Side chain substitutions in a minibinder against a DUF4158 domain-containing protein

The target, a DUF4158 domain-containing protein from Actinomycetes: MARVLDEDELVGNWTLVGDELDQLSGRRGATKLGFALLLRFYALNGRFPTGRAELPDQAVGYVARLVDVPRLRAGAV

The starting binder, 77 residues long: SNEDLSEEEKETIANYKAYKVFMAVFKSDEKEAIKIIKKLNKRARKILKRLLEFLRENRPPAEKEYNKMLEKLLSLL

The target's site combines a helical hydrophobic surface, including Phe35, Leu38, Leu39 and Tyr42, with two loops. One loop carries Arg27 and Arg28, and the other carries Arg47, Phe48 and Thr50. The binder meets this site mainly through its first and third helices.

All structures here are computed models, and the binding outcomes are predictions drawn from them, not measurements. Each variant is built on and compared with the incumbent, the best design so far, beginning with the starting binder.

1. Q: True or false: the Y19L variant would outperform the incumbent in binding the target. A: False, the two are predicted to tie, so the incumbent stays. Binder Tyr19, in the first helix, rests against target Tyr42 and Phe48, and leucine reaches both. A hydrophobic side chain seems sufficient here, even without a ring or hydroxyl.

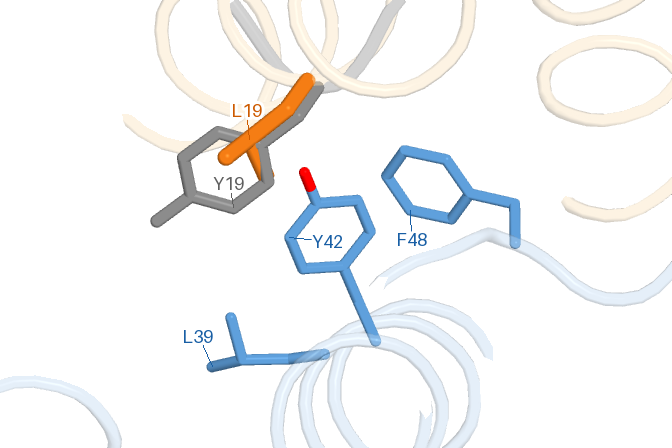
Y19L with target Leu39, Tyr42 and Phe48, showing the old side chain in gray, the new one in orange and target residues in blue. Only one of the repeated predictions is pictured each time, with dashes for its possible hydrogen bonds; only those that persist from model to model count as bonds in the text.

2. Q: Would you expect Y16F to help this binder engage the target? A: No, modeled engagement seems unaffected, and Tyr16 stays. This first-helix position only grazes target Tyr42 with either ring, which may explain why the hydroxyl is dispensable. Binder Val25 also loses contact with target Phe35, at no apparent cost.

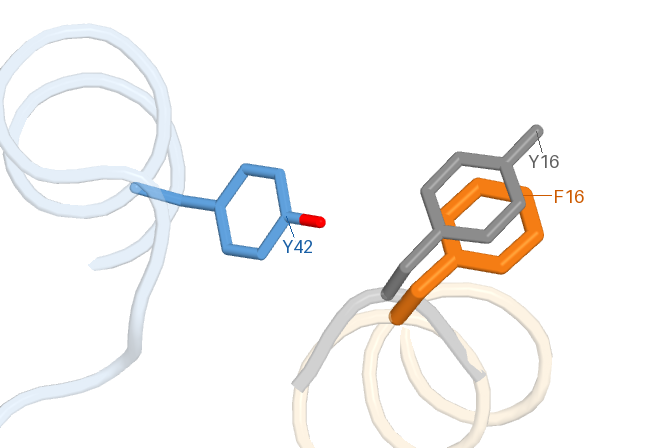
Y16F beside target Tyr42.

3. Q: What happens to affinity for the target when R50P is introduced into the binder? A: Predicted affinity falls, and the substitution is dropped. Binder Arg50, in the third helix, lies against target Thr50, while the proline variant cannot be placed reliably. Proline lacks the backbone NH that helical hydrogen bonds need, so a disturbed helix is a plausible cause.

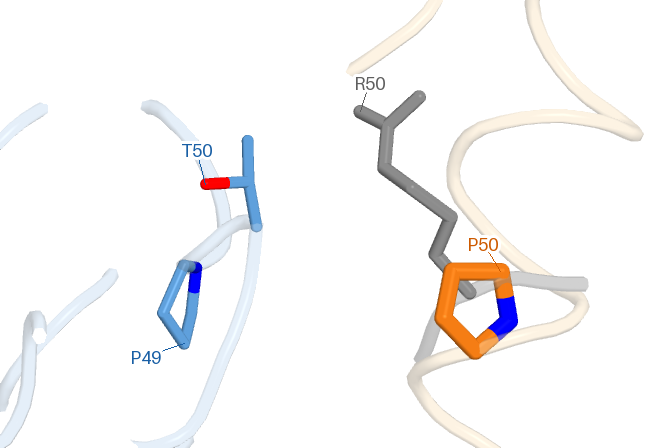
R50P with target Pro49 and Thr50.

4. Q: Could you tell me whether the F22Y variant loses or gains affinity relative to the incumbent? A: It is predicted to lose affinity, so Phe22 stays. This first-helix ring nestles among target Phe35, Leu38, Leu39 and Phe48. The variant's binding geometry is uncertain, but tyrosine would probably push a polar hydroxyl into a snug, greasy pocket.

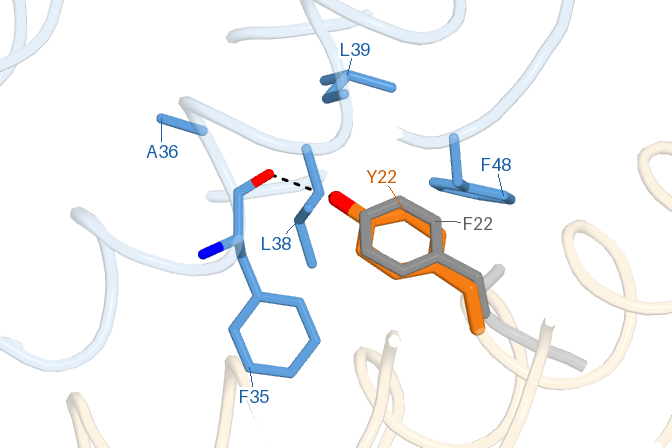
F22Y among target Phe35, Ala36, Leu38, Leu39 and Phe48.

5. Q: True or false: relative to the incumbent, E63L would favor binding. A: False; it is predicted to disfavor binding and is set aside. Binder Glu63 sits in a loop against target Arg28, and the leucine variant yields no dependable model of the complex. A hydrophobic side chain may be a poor neighbor for this charged target loop.

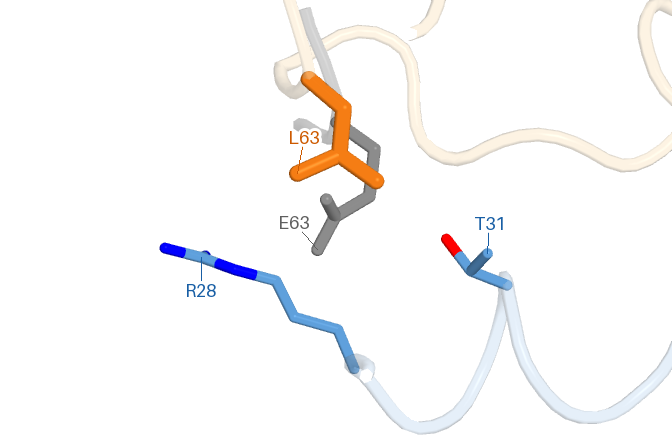
E63L near target Arg28 and Thr31.

6. Q: True or false: the E63Q variant would bind the target better than the incumbent. A: False, the prediction is a tie, and Glu63 remains. Glutamine gives up the contact with target Arg28 and finds no lasting replacement. Neither that contact nor the negative charge appears essential, and the contrast with leucine suggests that polarity matters.

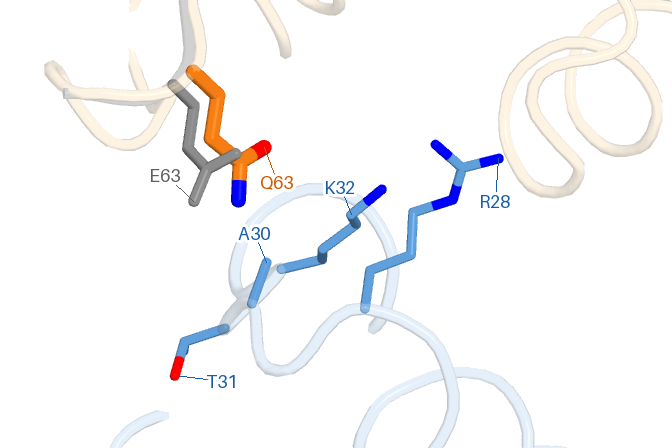
E63Q with target Arg28, Ala30, Thr31 and Lys32.

7. Q: Would you expect I47V to help the binder engage the target? A: No, predicted engagement is about the same, so the incumbent stands. Binder Ile47, in the third helix, presses on target Phe48, whereas valine, one carbon smaller, just brushes it. Several other binder residues surround that ring and may cushion the loss.

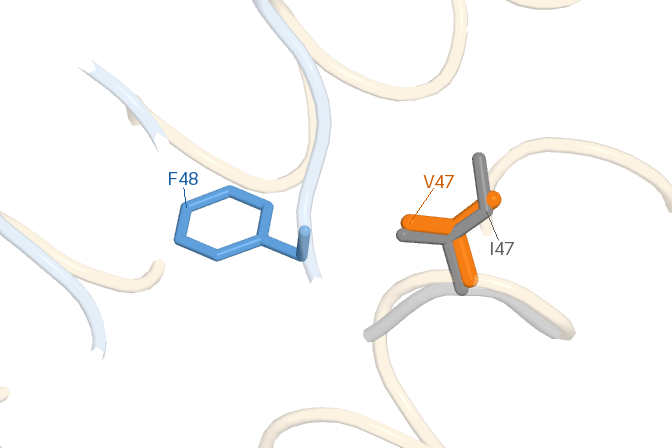
I47V beside target Phe48.

8. Q: What happens to affinity when E63R is introduced? A: Computed affinity falls, and Glu63 is kept. The variant has no trustworthy placement, but it puts a positive charge where glutamate meets target Arg28, so repulsion is a reasonable inference. This loop position seems to accept an acidic or neutral polar residue more readily than a basic or greasy one.

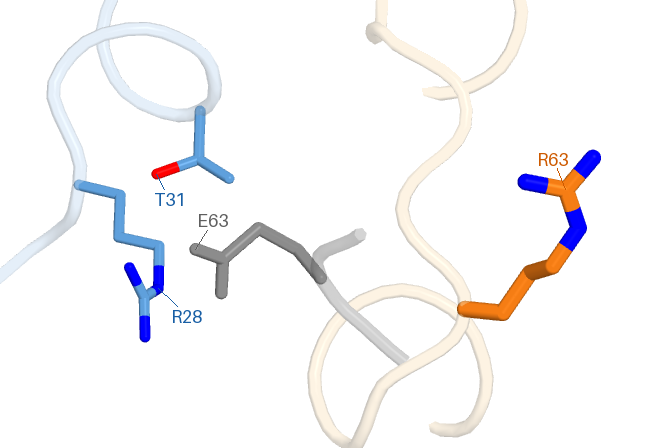
E63R, laid onto the earlier design's pose, with target Arg28 and Thr31.

9. Q: Does the E3D variant lose or gain affinity relative to the incumbent? A: Neither is predicted, and the incumbent stays. Binder position 3 lies in a loop near the N terminus, where neither residue holds a contact with the target. Shortening the side chain while keeping its charge presumably goes unnoticed at the interface.

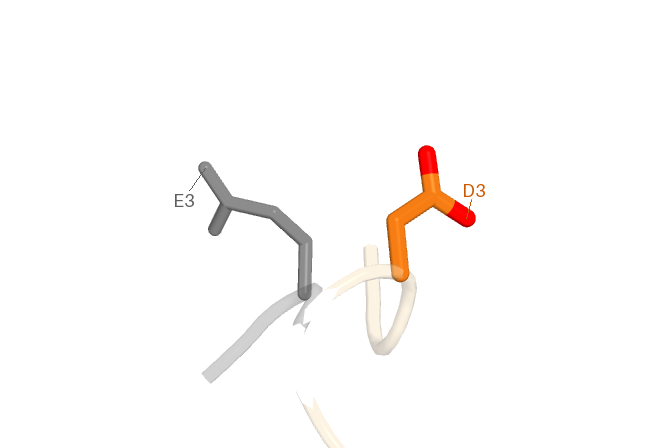
E3D, with no target residue close enough to be drawn.

10. Q: True or false: relative to the incumbent, S28Q would favor binding. A: False; predicted binding is essentially unaffected, so Ser28 stays. This binder loop serine hydrogen-bonds to target Arg27, while the longer glutamine merely skims target Arg28. The lost bond may be worth little because water competes for the same polar groups.

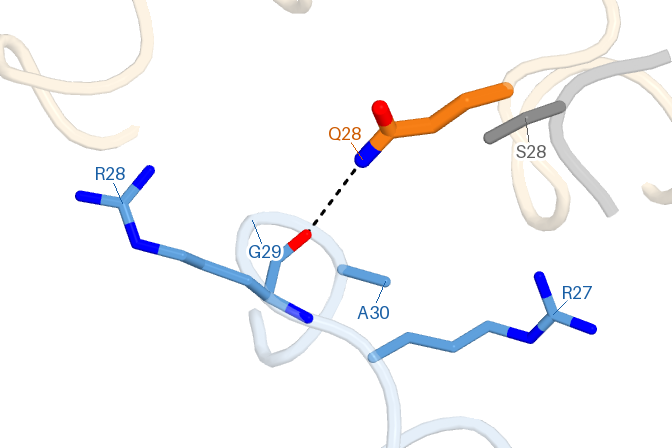
S28Q with target Arg27, Arg28, Gly29 and Ala30.

11. Q: True or false: the F54M variant would outperform the incumbent. A: False, the two are expected to bind about equally, and Phe54 remains. From the binder's third helix, the ring covers target Gly34, Leu38 and Leu55. Methionine lies against target Pro49 and Gly51 instead, so the flexible chain may be trading one patch for another of similar value.

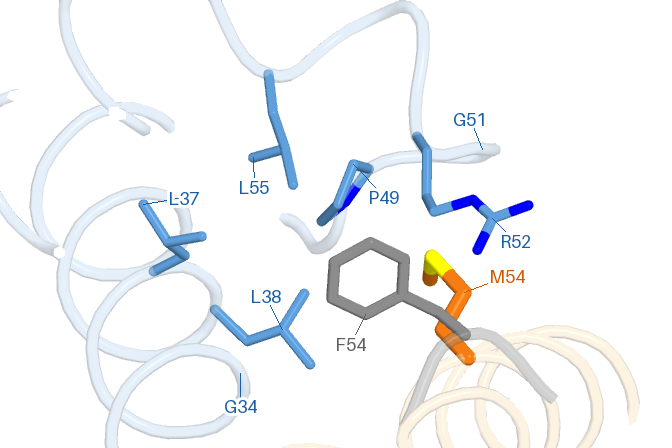
F54M with target Gly34, Leu37, Leu38, Pro49, Gly51, Arg52 and Leu55.

12. Q: Would you expect N15D to help this binder engage the target? A: No, it is predicted to hinder engagement and is not kept. Binder Asn15, in the first helix, touches target Arg47 and hydrogen-bonds to the backbone of target Phe48. The variant cannot be positioned with confidence. Asparagine's side chain can donate a hydrogen bond and charged aspartate's cannot, which may outweigh any attraction to the arginine.

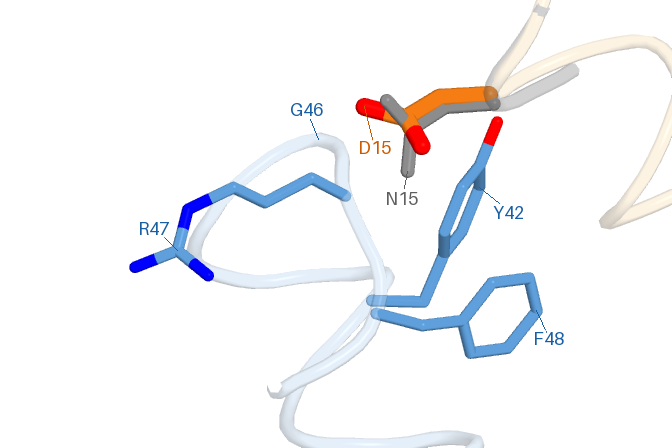
N15D with target Tyr42, Gly46, Arg47 and Phe48.

13. Q: What happens to affinity when F26Q enters the binder? A: Predicted affinity holds steady, leaving the incumbent in place. Binder Phe26, in the first helix, contacts target Gln23, Leu24 and Phe35, and its backbone hydrogen-bonds to target Arg27. Glutamine keeps all of this and adds a hydrogen bond to the target's Gln23 backbone, while binder Glu63 gains a salt bridge with target Arg27. The cost of partly burying an amide may cancel those gains.

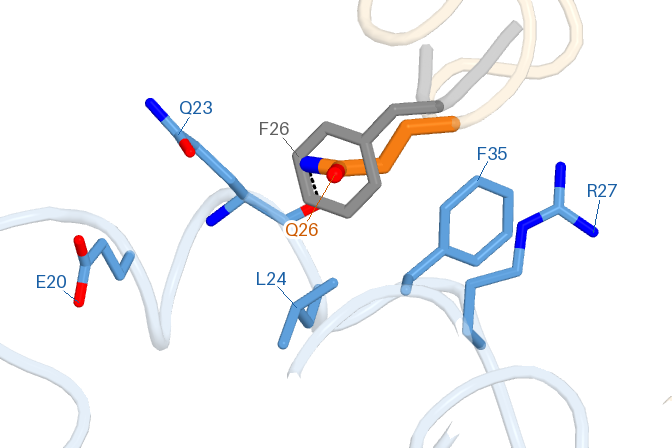
F26Q with target Glu20, Gln23, Leu24, Arg27 and Phe35.

14. Q: Could you tell me whether the F26L variant loses or gains affinity? A: It gains a great deal of predicted affinity and becomes the incumbent. Like phenylalanine, binder Leu26 sits against target Gln23, Leu24 and Phe35 and bonds through its backbone to target Arg27. These unchanged contacts do not explain the jump. Perhaps leucine fits more comfortably than the ring while avoiding glutamine's polarity.

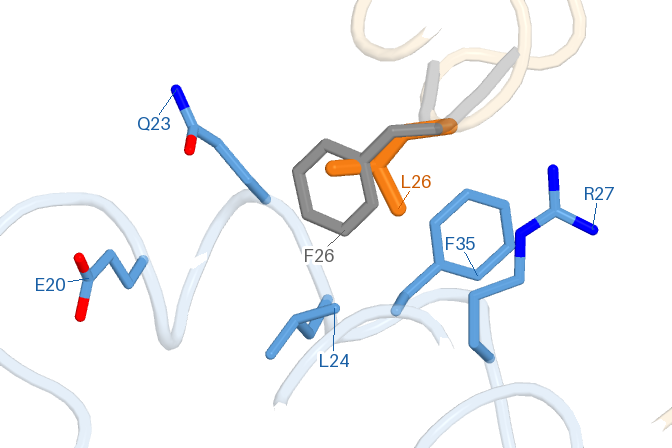
F26L with target Glu20, Gln23, Leu24, Arg27 and Phe35.

15. Q: True or false: relative to the incumbent, L51V would favor binding. A: True, predicted binding improves, and Val51 is carried forward with Leu26. Binder Leu51, in the third helix, touches target Leu38 and Phe48, while valine reaches only Phe48. Losing a contact is no explanation in itself, though a smaller side chain might relieve crowding between the helices.

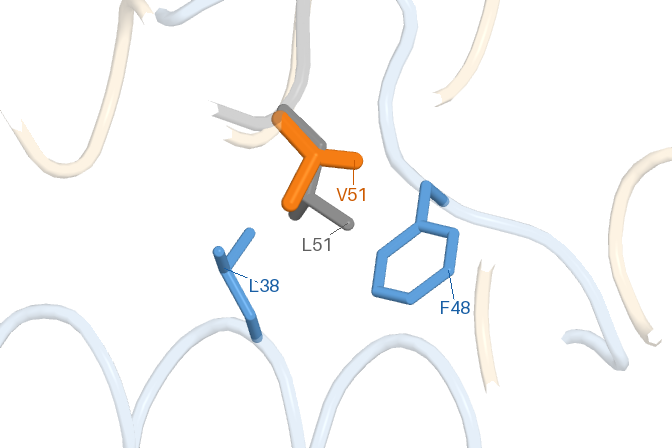
L51V with target Leu38 and Phe48.

16. Q: True or false: the N58M variant would outperform the incumbent in binding the target. A: True, it is predicted to do so, and Met58 joins the incumbent. Binder Asn58, late in the third helix, makes only glancing contact with target Ala30 and Thr31. Methionine settles against target Leu33 and Gly34, and its backbone hydrogen-bonds to that of target Thr31. The longer, nonpolar side chain probably helps seat this end of the helix.

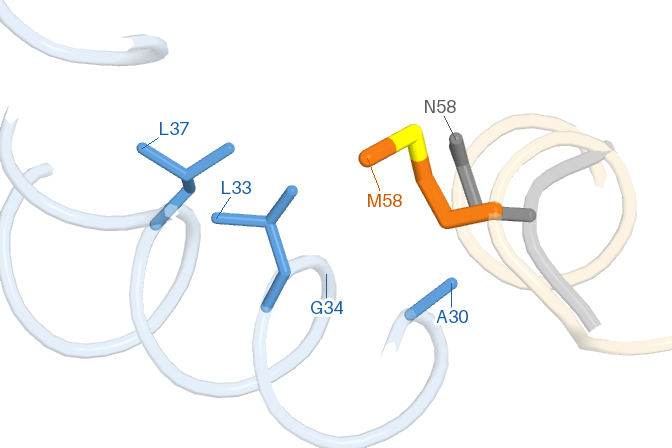
N58M with target Ala30, Leu33, Gly34 and Leu37.

17. Q: Would you expect R50Q to help the binder engage the target? A: No, modeled engagement seems unaffected, and Arg50 stays. Arginine's contact with target Thr50 dwindles to a light touch with glutamine. Since glutamine suits a helix, the tie supports the idea that proline's problem here lies in the backbone more than in the lost charge.

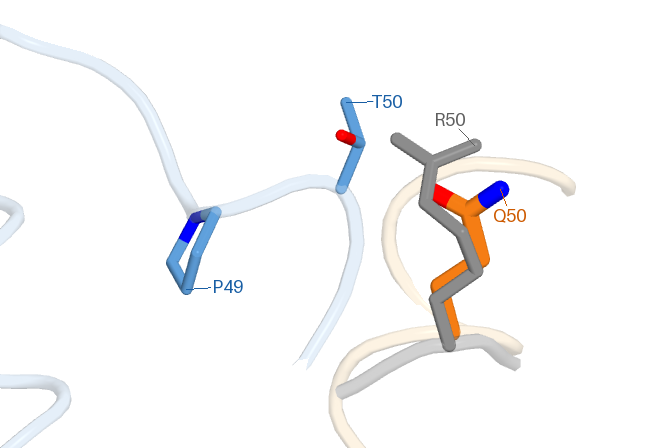
R50Q with target Pro49 and Thr50.

18. Q: What happens to affinity when L26I is introduced? A: Predicted affinity falls, so Leu26 is retained. Isoleucine keeps leucine's contacts and also reaches target Leu39, but binder Met58 loses its backbone hydrogen bond to target Thr31. Branching next to the backbone may shift how the binder sits, with a cost elsewhere in the interface.

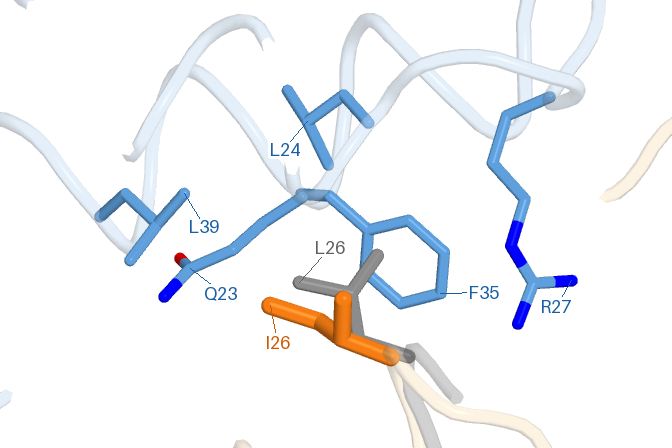
L26I with target Gln23, Leu24, Arg27, Phe35 and Leu39.

19. Q: Does the P60D variant lose or gain affinity relative to the incumbent? A: It is predicted to gain affinity and becomes the incumbent. Binder Pro60, in a loop, leans on target Thr31. Aspartate lies against target Gly29, hydrogen-bonds to the backbone of target Ala30 and uses its own backbone to bond with target Thr31. Binder Glu63 gains contact with target Arg27 and a hydrogen bond to the target's Arg28 backbone. Binder Val25 and Leu26 lose backbone bonds to target Arg27, although Leu26 now packs against it, and Val25 leaves target Phe35. Better polar pairing along the target loop plausibly outweighs these losses.

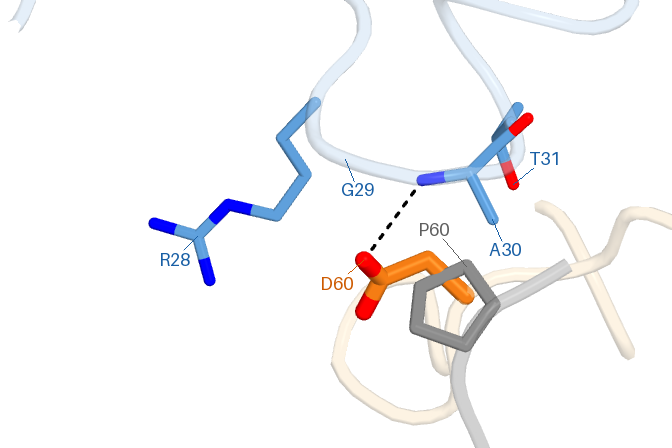
P60D with target Arg28, Gly29, Ala30 and Thr31.

The best design overall carries F26L+L51V+N58M+P60D and is predicted to bind far better than the start, with a confidently modeled interface.

Its sequence: SNEDLSEEEKETIANYKAYKVFMAVLKSDEKEAIKIIKKLNKRARKILKRVLEFLREMRDPAEKEYNKMLEKLLSLL

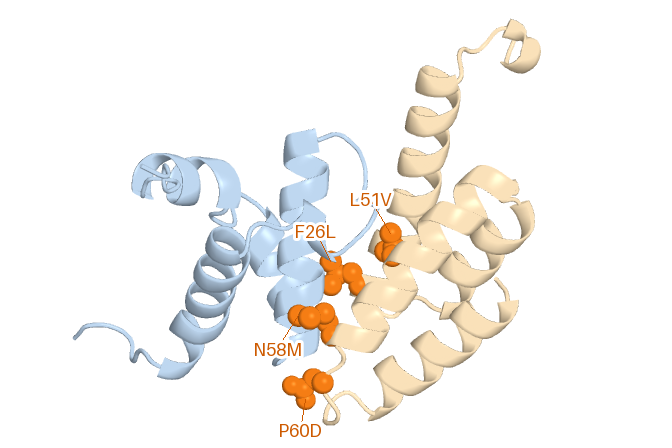
The final complex, with the target in pale blue, the binder in pale orange and side chains that differ from the start as orange spheres.

What does this target want from a binder? The predictions favor a closely fitted hydrophobic center over target Phe35, Leu38 and Phe48, with phenylalanine at binder position 22, leucine at 26 and the smaller valine at 51. Binder Ala18, Tyr19, Ile47, Phe54, Leu55 and Tyr66 complete that surface, and positions 19, 47 and 54 each tolerate the nonpolar alternative tried.

Around this center, the predictions favor binder residues that pair with the target's backbone: Asn15 at target Phe48, Met58 at target Thr31, where its side chain also adds nonpolar packing nearby, and Asp60 at target Ala30. Glutamate or glutamine suits binder position 63, near the target's Arg27 and Arg28. In the binder, the predictions argue against aspartate at 15, an added hydroxyl at 22, isoleucine in place of leucine at 26, proline within the helix at 50, and leucine or arginine at 63.